The target is a polysaccharide deacetylase from Lachnospiraceae, possibly a single domain of it.

Target sequence: MNYQKAITFSYDDGIESDRKLVEIFNRYDMKCTFNLNTGIQSRESHFDIEGKEIYRMDQETIGDLYQGHEIAVHGLTHCAPVDLSEEQMDQEYQTDIDNIVRIYGQRPVGMAYAYGAYDEAAVDYLLRHGIRYGRTVEATHGFAVPEKPILLKATCHHDDEQLFELAQKFIDVEPAPGEKLLFYIWGHSYEYYVKDNWDRLEQLCRMFEGQDDIFRGTNRECLEMFGAI

Starting binder: GLDIDADGYEKAARAFTLFKKLKDEGHGEAARRLSDAIQESYVTGDNEENADLFEEVVEDFSDELTDDEIEFLEVIAEELRRGRLHS

Computed backbone of the complex, before any changes:
């Protein structure tokens, strides 16, 4: 199949609300990349957002939740990859890679930068250690496949005011011969939980039902299919 | 209503932009303290203690910050106390 349009999702932190996120994605046959902090994958990692307590899942309770989706790196303890020595990068990023292999049986090729932060040394480290793409936090509000996959900008965050306008534009656009277009959304599942607006995600997913010209893949699958990595 | 998601992740990214600016200007101790405050905020759930870290950066290093940067860090501290800054 020779797709010219693809949709993909990227969600951070391994939060308890990922259980509902995955249930919705599976119901609508959407694929997601989950960026995890394997060193703090525990309900002891928690924080309050406007009176609602947000928990990372206990590792031992995750089981096969993410089966069919991609697991990617987010740093062992959510430490920004800025001004870190080689040894600190080993402890924060190589250990997270090794844990993902051990726990999920997948060698990750992707990551999301904690806080959207990076420096040149960290990017070089990640490339040398088998990471082929990395998501930042800036929105392009566009569909171009990025030229530098190690510094990917998503189309938008899932709370972006333009989300549905962009989705409709993406559905309607007729790509030129050979053109490749990516609709790339990111966020945190706790944002839906705090706002109690899961219907926003379902509404987005329903727009893509029956759009047989749009590939639904993990970040890796979409980037590989388009030759970006 | 609240719009915590758009503000939270943008604030974190802007905080690390300020960190890099402080390092480039030779304000290494201020940069280190800011980096520590950001990291601690995403490891523990003690919003009051974490907000204090940002206020201490302002108190200790105000001469190395613009008025807009001071205001930004104070907004982060207030957002933490309200439970609105997140990872």
């Amino acid at each position: 199949m020779n797709y010219q349009k693809a949709i993909t999702f990227s969600y951070d932190d391994g939060i308890e609300s990922d259980r509902k996120l995955v249930e919705i994605f599976n119901r609508y046959d959407m694929k997601c990349t989950f960026n995890l902090n394997t060193g703090i994958q525990s309900r002891e990692s928690h924080f309050d957002i406007e009176g609602k307590e947000i928990y990372r899942m206990d590792q031992e309770t995750i089981g096969d939740l993410y089966q069919g989706h991609e697991i990617a790196v987010h740093g062992l303890t959510h430490c920004a990859p800025v001004d870190l020595s080689e040894e600190q990068m080993d402890q924060e990023y190589q250990t997270d890679i090794d844990n993902i292999v051990r726990i999920y049986g997948q060698r990750p090729v992707g990551m999301a930068y904690a806080y959207g932060a990076y420096d040149e040394a960290a990017v070089d480290y990640l490339l040398r250690h088998g990471i082929r793409y990395g998501r930042t936090v800036e929105a392009t509000h566009g569909f171009a496949v990025p030229e530098k996959p190690i510094l990917l900008k998503a189309t938008c965050h899932h709370d972006d005011e333009q989300l549905f306008e962009l989705a409709q534009k993406f559905i309607d656009v007729e790509p030129a011969p050979g053109e490749k277009l990516l609709f790339y959304i990111w966020g945190h599942s706790y944002e839906y939980y705090v706002k109690d607006n899961w219907d926003r995600l379902e509404q987005l997913c329903r727009m893509f039902e029956g759009q047989d010209d749009i590939f639904r893949g993990t970040n890796r699958e979409c980037l590989e299919m388009f030759g970006a990595i | 209503g609240l719009d915590i998601d758009a503000d939270g992740y943008e604030k974190a990214a802007r905080a690390f932009t300020l960190f890099k600016k402080l390092k480039d200007e030779g304000h290494g101790e201020a940069a280190r303290r800011l980096s520590d405050a950001i990291q601690e905020s995403y490891v523990t759930g003690d919003n009051e203690e974490n907000a204090d870290l940002f206020e201490e950066v302002v108190e200790d290093f105000s001469d190395e910050l613009t008025d807009d940067e001071i205001e930004f860090l104070e907004v982060i501290a207030e957002e933490l106390r309200r439970g609105r800054l997140h990872s």

All structures and outcomes here are computed predictions, not laboratory measurements.

## Mutant 1: D5E

Problem: What does D5E, which lengthens an acidic loop residue, do to the starting binder?

Solution: The mutant scores about the same, so the starting binder remains the working design. D5 only grazes target D159 and K195, and E5 makes no lasting contact, so little appears to be at stake.

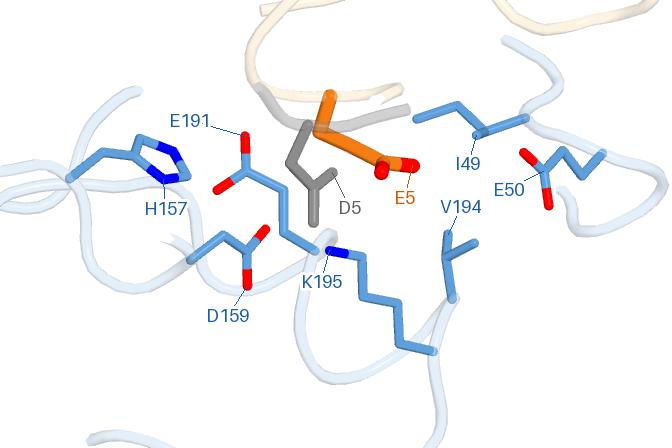
D5E near target D159 and K195, with the old side chain gray, the new one orange and target residues blue. These views use one predicted model apiece and draw its polar contacts as dashes; some don't hold up in repeat predictions, and the text doesn't count them.

## Mutant 2: I4H and K23T

Problem: How does the binder fare with I4H in a loop and K23T in helix 1?

Solution: The calculation strongly disfavors the pair, which is dropped. Originally, I4 rests against target V194, while K23 lies against target D83 and forms a salt bridge with it. The mutant cannot be placed reliably on the target. Losing the hydrophobic contact, the charge pair or both could be responsible.

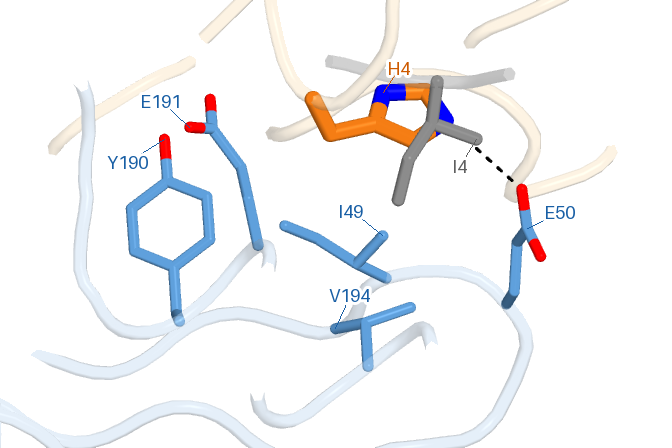
I4H, with target Y190, E191 and V194 among the residues drawn.

## Mutant 3: Q39R

Problem: What follows when Q39R puts a positive charge in helix 2?

Solution: It scores below the working design and is set aside. Q39 touches target C79, whereas the mutant has no dependable pose. Arginine may be too long or too charged for this spot.

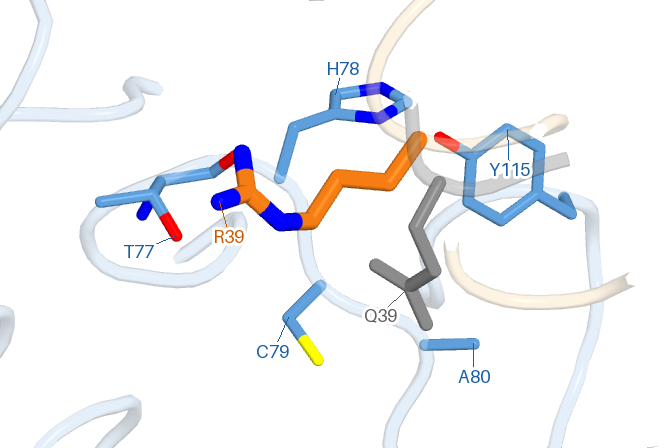
Q39R beside target H78, C79, A80 and Y115.

## Mutant 4: I4V

Problem: Does trimming a loop side chain with I4V matter?

Solution: The result is essentially a tie, and I4 stays. Valine gives up the contact with target V194, while binder T44 gains hydrogen bonds to the backbone of target E44 and H46. Either the lost contact is minor or the new bonds offset it.

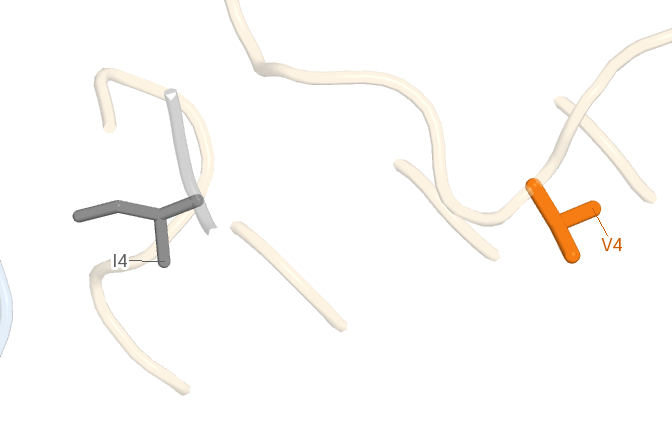
I4V, with the old binder overlaid on the new pose.

## Mutant 5: S35K

Problem: S35K swaps a short polar side chain in helix 2 for a long, charged one. How does it compare?

Solution: It scores far above the working design and takes its place. S35 has no stable partner, but K35 donates a hydrogen bond to the backbone of target V82. Lysine probably reaches a carbonyl too distant for serine.

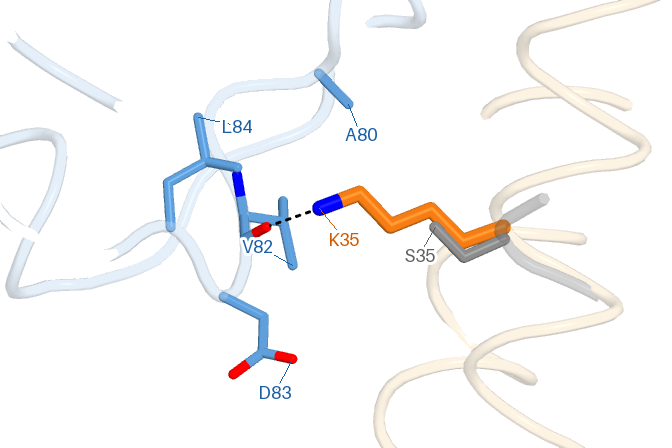
S35K with target A80, V82, D83 and L84.

## Mutant 6: R14Q and K20A

Problem: What happens when R14Q and K20A remove two positive charges from helix 1?

Solution: The pair is favored by the calculation, and both mutations are carried forward. Neither R14 nor Q14 steadily engages the target, and A20 loses the hydrogen bond from K20 to the backbone of target Y118. The contacts do not explain the gain, and neither mutation can be credited alone.

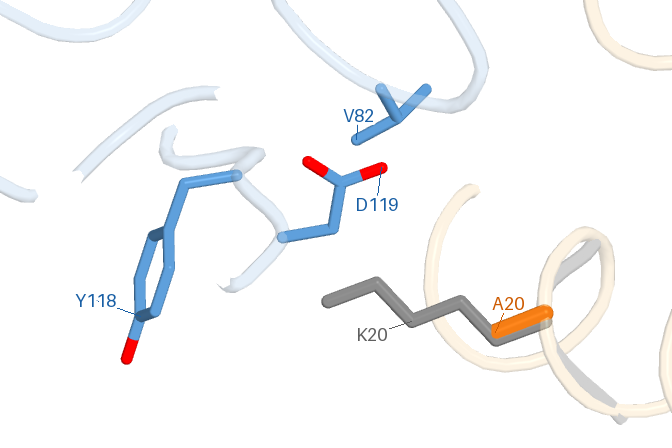
K20A near target V82, Y118 and D119.

## Mutant 7: A12Q

Problem: How does A12Q, a larger and more polar residue in helix 1, perform?

Solution: It scores level with the working design and is not adopted. Both alanine and glutamine lie against target Y115, and binder R84 picks up contact with target E50. The position seems to have room for a flexible side chain.

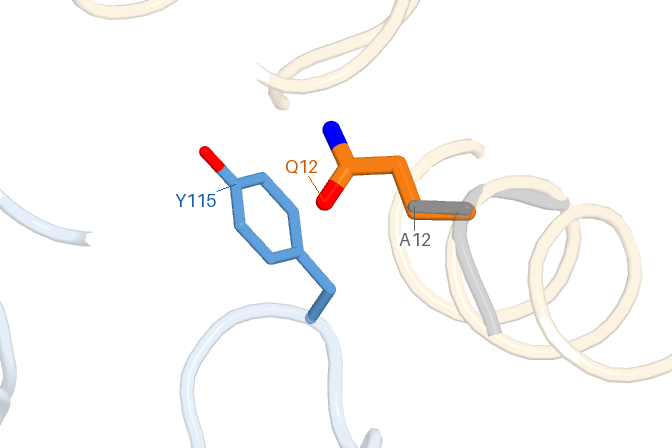
A12Q next to target Y115.

## Mutant 8: A12V and G83F

Problem: What comes of adding hydrophobic bulk through A12V in helix 1 and G83F in a loop?

Solution: This mutant is disfavored and discarded. V12 still meets target Y115, but F83 loses glycine's backbone-to-backbone hydrogen bond with target E50. The pose shifts: binder Y9 gains hydrogen bonds to target H188 and E191, while binder K35 and I38 leave target V82 and Y115, respectively. The loop may need glycine's flexibility, though branched valine could also contribute.

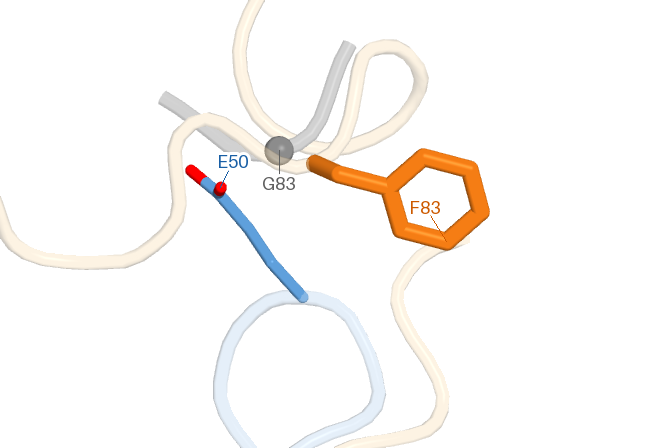
G83F near target E50, with the old binder superposed on the new pose.

## Mutant 9: I38V and Q39N

Problem: I38V and Q39N shorten neighboring side chains in helix 2. What is the effect?

Solution: The calculation has no clear preference, so the working design stands. V38 keeps the contact with target Y115 and adds a hydrogen bond to it from its own backbone. N39 still touches target C79 and bonds to the backbone of target A80, but no longer reaches Y115. Binder K35 loses its packing against target V82. The retained and added contacts apparently suffice.

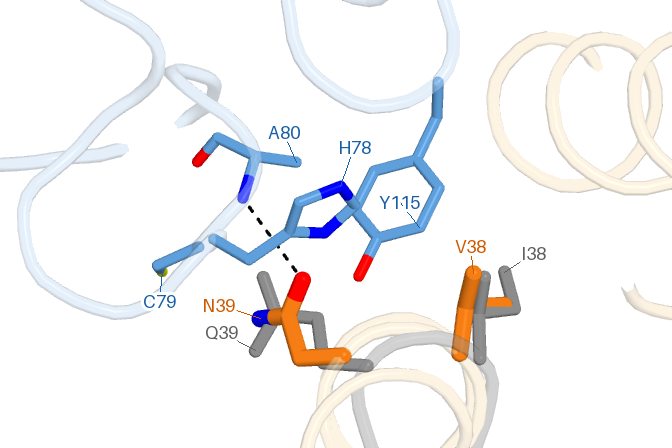
I38V and Q39N with target H78, C79, A80 and Y115.

## Mutant 10: S87L

Problem: Where does the binder rank once S87L makes its C-terminal loop residue hydrophobic?

Solution: Strongly favored, this mutant becomes the working design. The backbone of S87 hydrogen-bonds to target Y190, whereas L87 merely brushes target Y115. Elsewhere, binder Y42 gains packing and a hydrogen bond with target D13, and its backbone bonds to target R56. The benefit may therefore be indirect, through better seating of Y42.

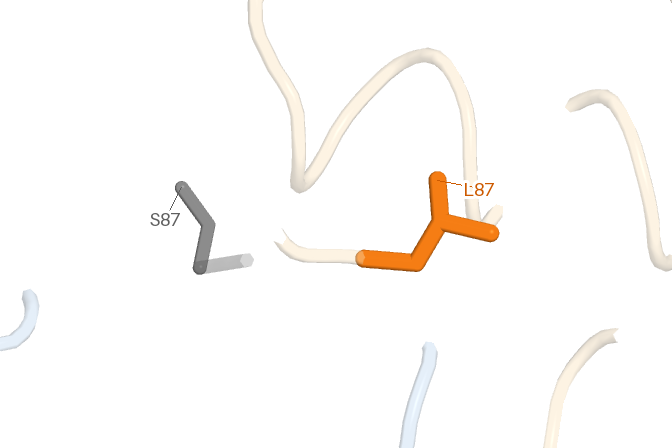
S87L, with the old binder aligned to the new pose.

## Mutant 11: R84K

Problem: Does R84K, exchanging one basic loop residue for another, make a difference?

Solution: The ranking hardly moves, and R84 is retained. Either side chain only skims target I49 and E50, suggesting a peripheral role. Binder K35 loses its packing against target V82 without evident cost.

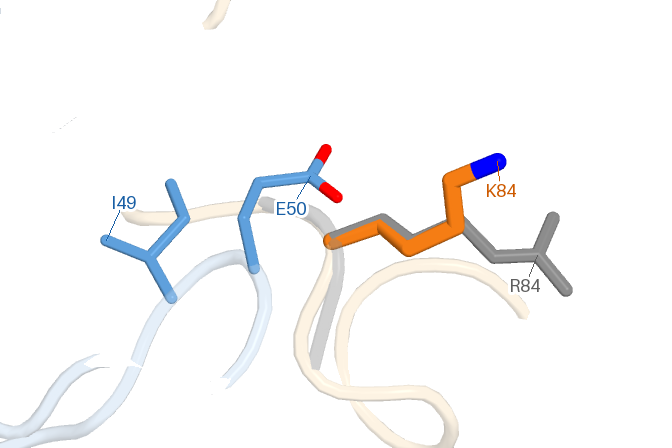
R84K beside target I49 and E50.

## Mutant 12: L85V

Problem: What does the smaller side chain of L85V do in the same loop?

Solution: The two designs score alike, so L85 stays. Its glancing contact with target I49 disappears with valine, as does the contact between binder F19 and target D83. Neither seems decisive.

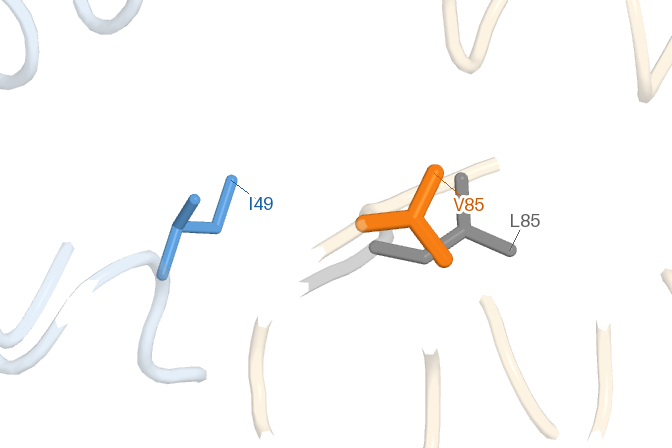
L85V near target I49.

## Mutant 13: I38Y

Problem: How does the calculation treat I38Y, which brings an aromatic ring into helix 2?

Solution: It falls far below the working design and is rejected. Y38 still touches target Y115, and binder N47 gains contact with target D48. However, binder A12 loses Y115, and binder F16 and F19 both lose target V82. Since isoleucine and valine are accommodated, tyrosine's bulk plausibly pries helix 1 away.

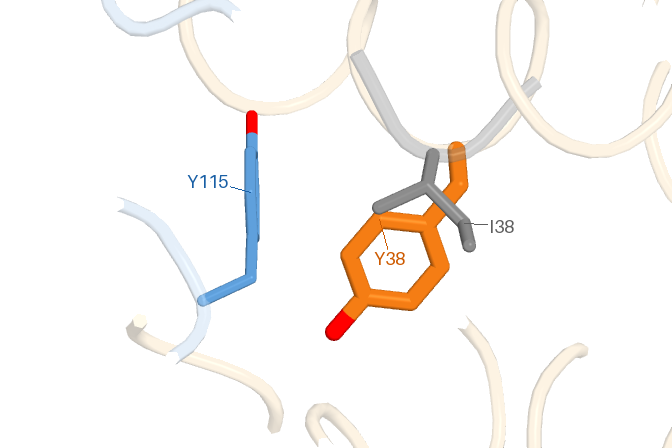
I38Y alongside target Y115.

## Mutant 14: A13G and F19S

Problem: What results from shrinking two helix 1 residues with A13G and F19S?

Solution: The calculation disfavors the pair, and neither is kept. A13 lightly touches target Y115 and V137, and G13 only the former. F19 covers target V82 and D83, but S19 holds neither, and binder F16 and K35 also lose packing against V82. Removing the ring is a plausible cause, although glycine may also loosen the helix.

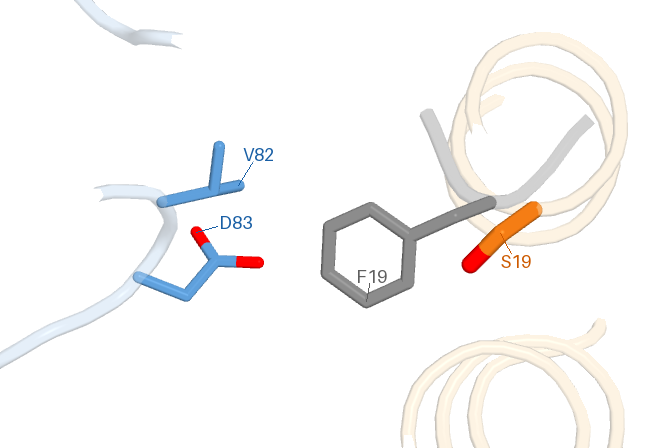
F19S with target V82 and D83.

## Mutant 15: F16R and Y42Q

Problem: F16R in helix 1 and Y42Q in helix 2 replace rings with flexible polar side chains. How does the mutant do?

Solution: It scores far below the working design, which is kept. R16 retains target Y115 and A117 but loses A80 and V82. Q42 still touches target H78 and Y115 and adds a hydrogen bond to H78, but gives up target D13 and R56. Binder F19, K35 and Q39 lose interactions too. Both rings probably fill this surface better, though their contributions cannot be separated.

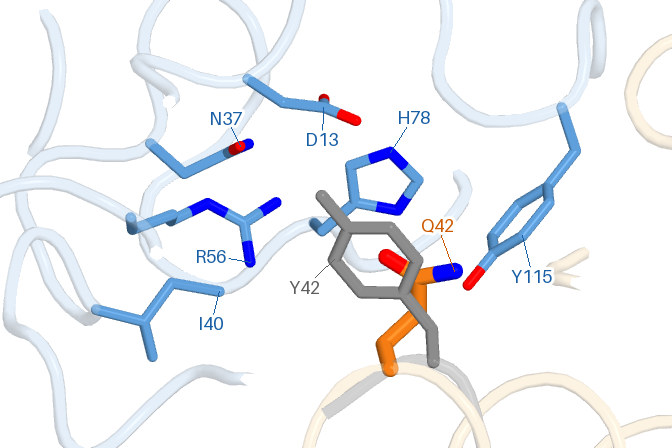
Y42Q among target D13, R56, H78 and Y115.

## What the target wants

The best design overall carries R14Q, K20A, S35K and S87L. It scores far above the start, and its interface is predicted with confidence.

Final binder: GLDIDADGYEKAAQAFTLFAKLKDEGHGEAARRLKDAIQESYVTGDNEENADLFEEVVEDFSDELTDDEIEFLEVIAEELRRGRLHL

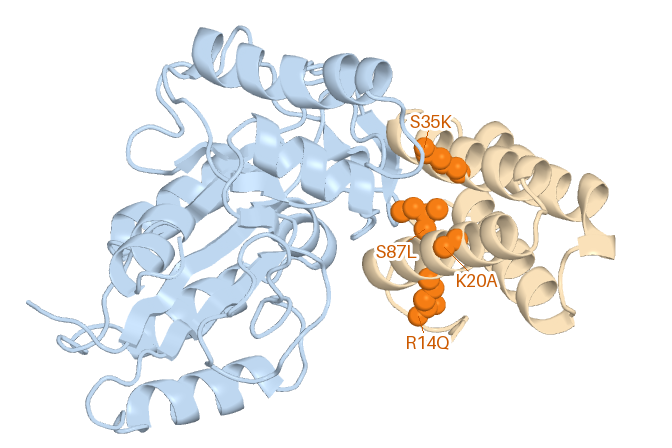
The final complex, with the target pale blue, the binder pale orange and side chains that differ from the start as orange spheres.

The predictions favor an aromatic face on binder helix 1: Y9 against target H157 and W186, F16 against target A80, V82, Y115 and A117, and F19 against target V82 and D83. Beside it, positively charged binder K23 pairs with D83.

On helix 2, they favor a lysine at 35 that reaches the backbone of target V82, a modest aliphatic residue at 38 against target Y115, an amide at 39 for the backbone of target A80, and a tyrosine at 42 engaging target D13 and R56. In the binder's tail, G83 bonds to the backbone of target E50, H86 rests against target F47 and Y190, and leucine is preferred to serine at 87 despite little direct contact.

The calculation disfavors tyrosine at 38 and arginine at 39. Replacing binder F16, F19, K23, Y42 or G83 also looks costly to predicted binding, though that evidence comes only from paired mutations.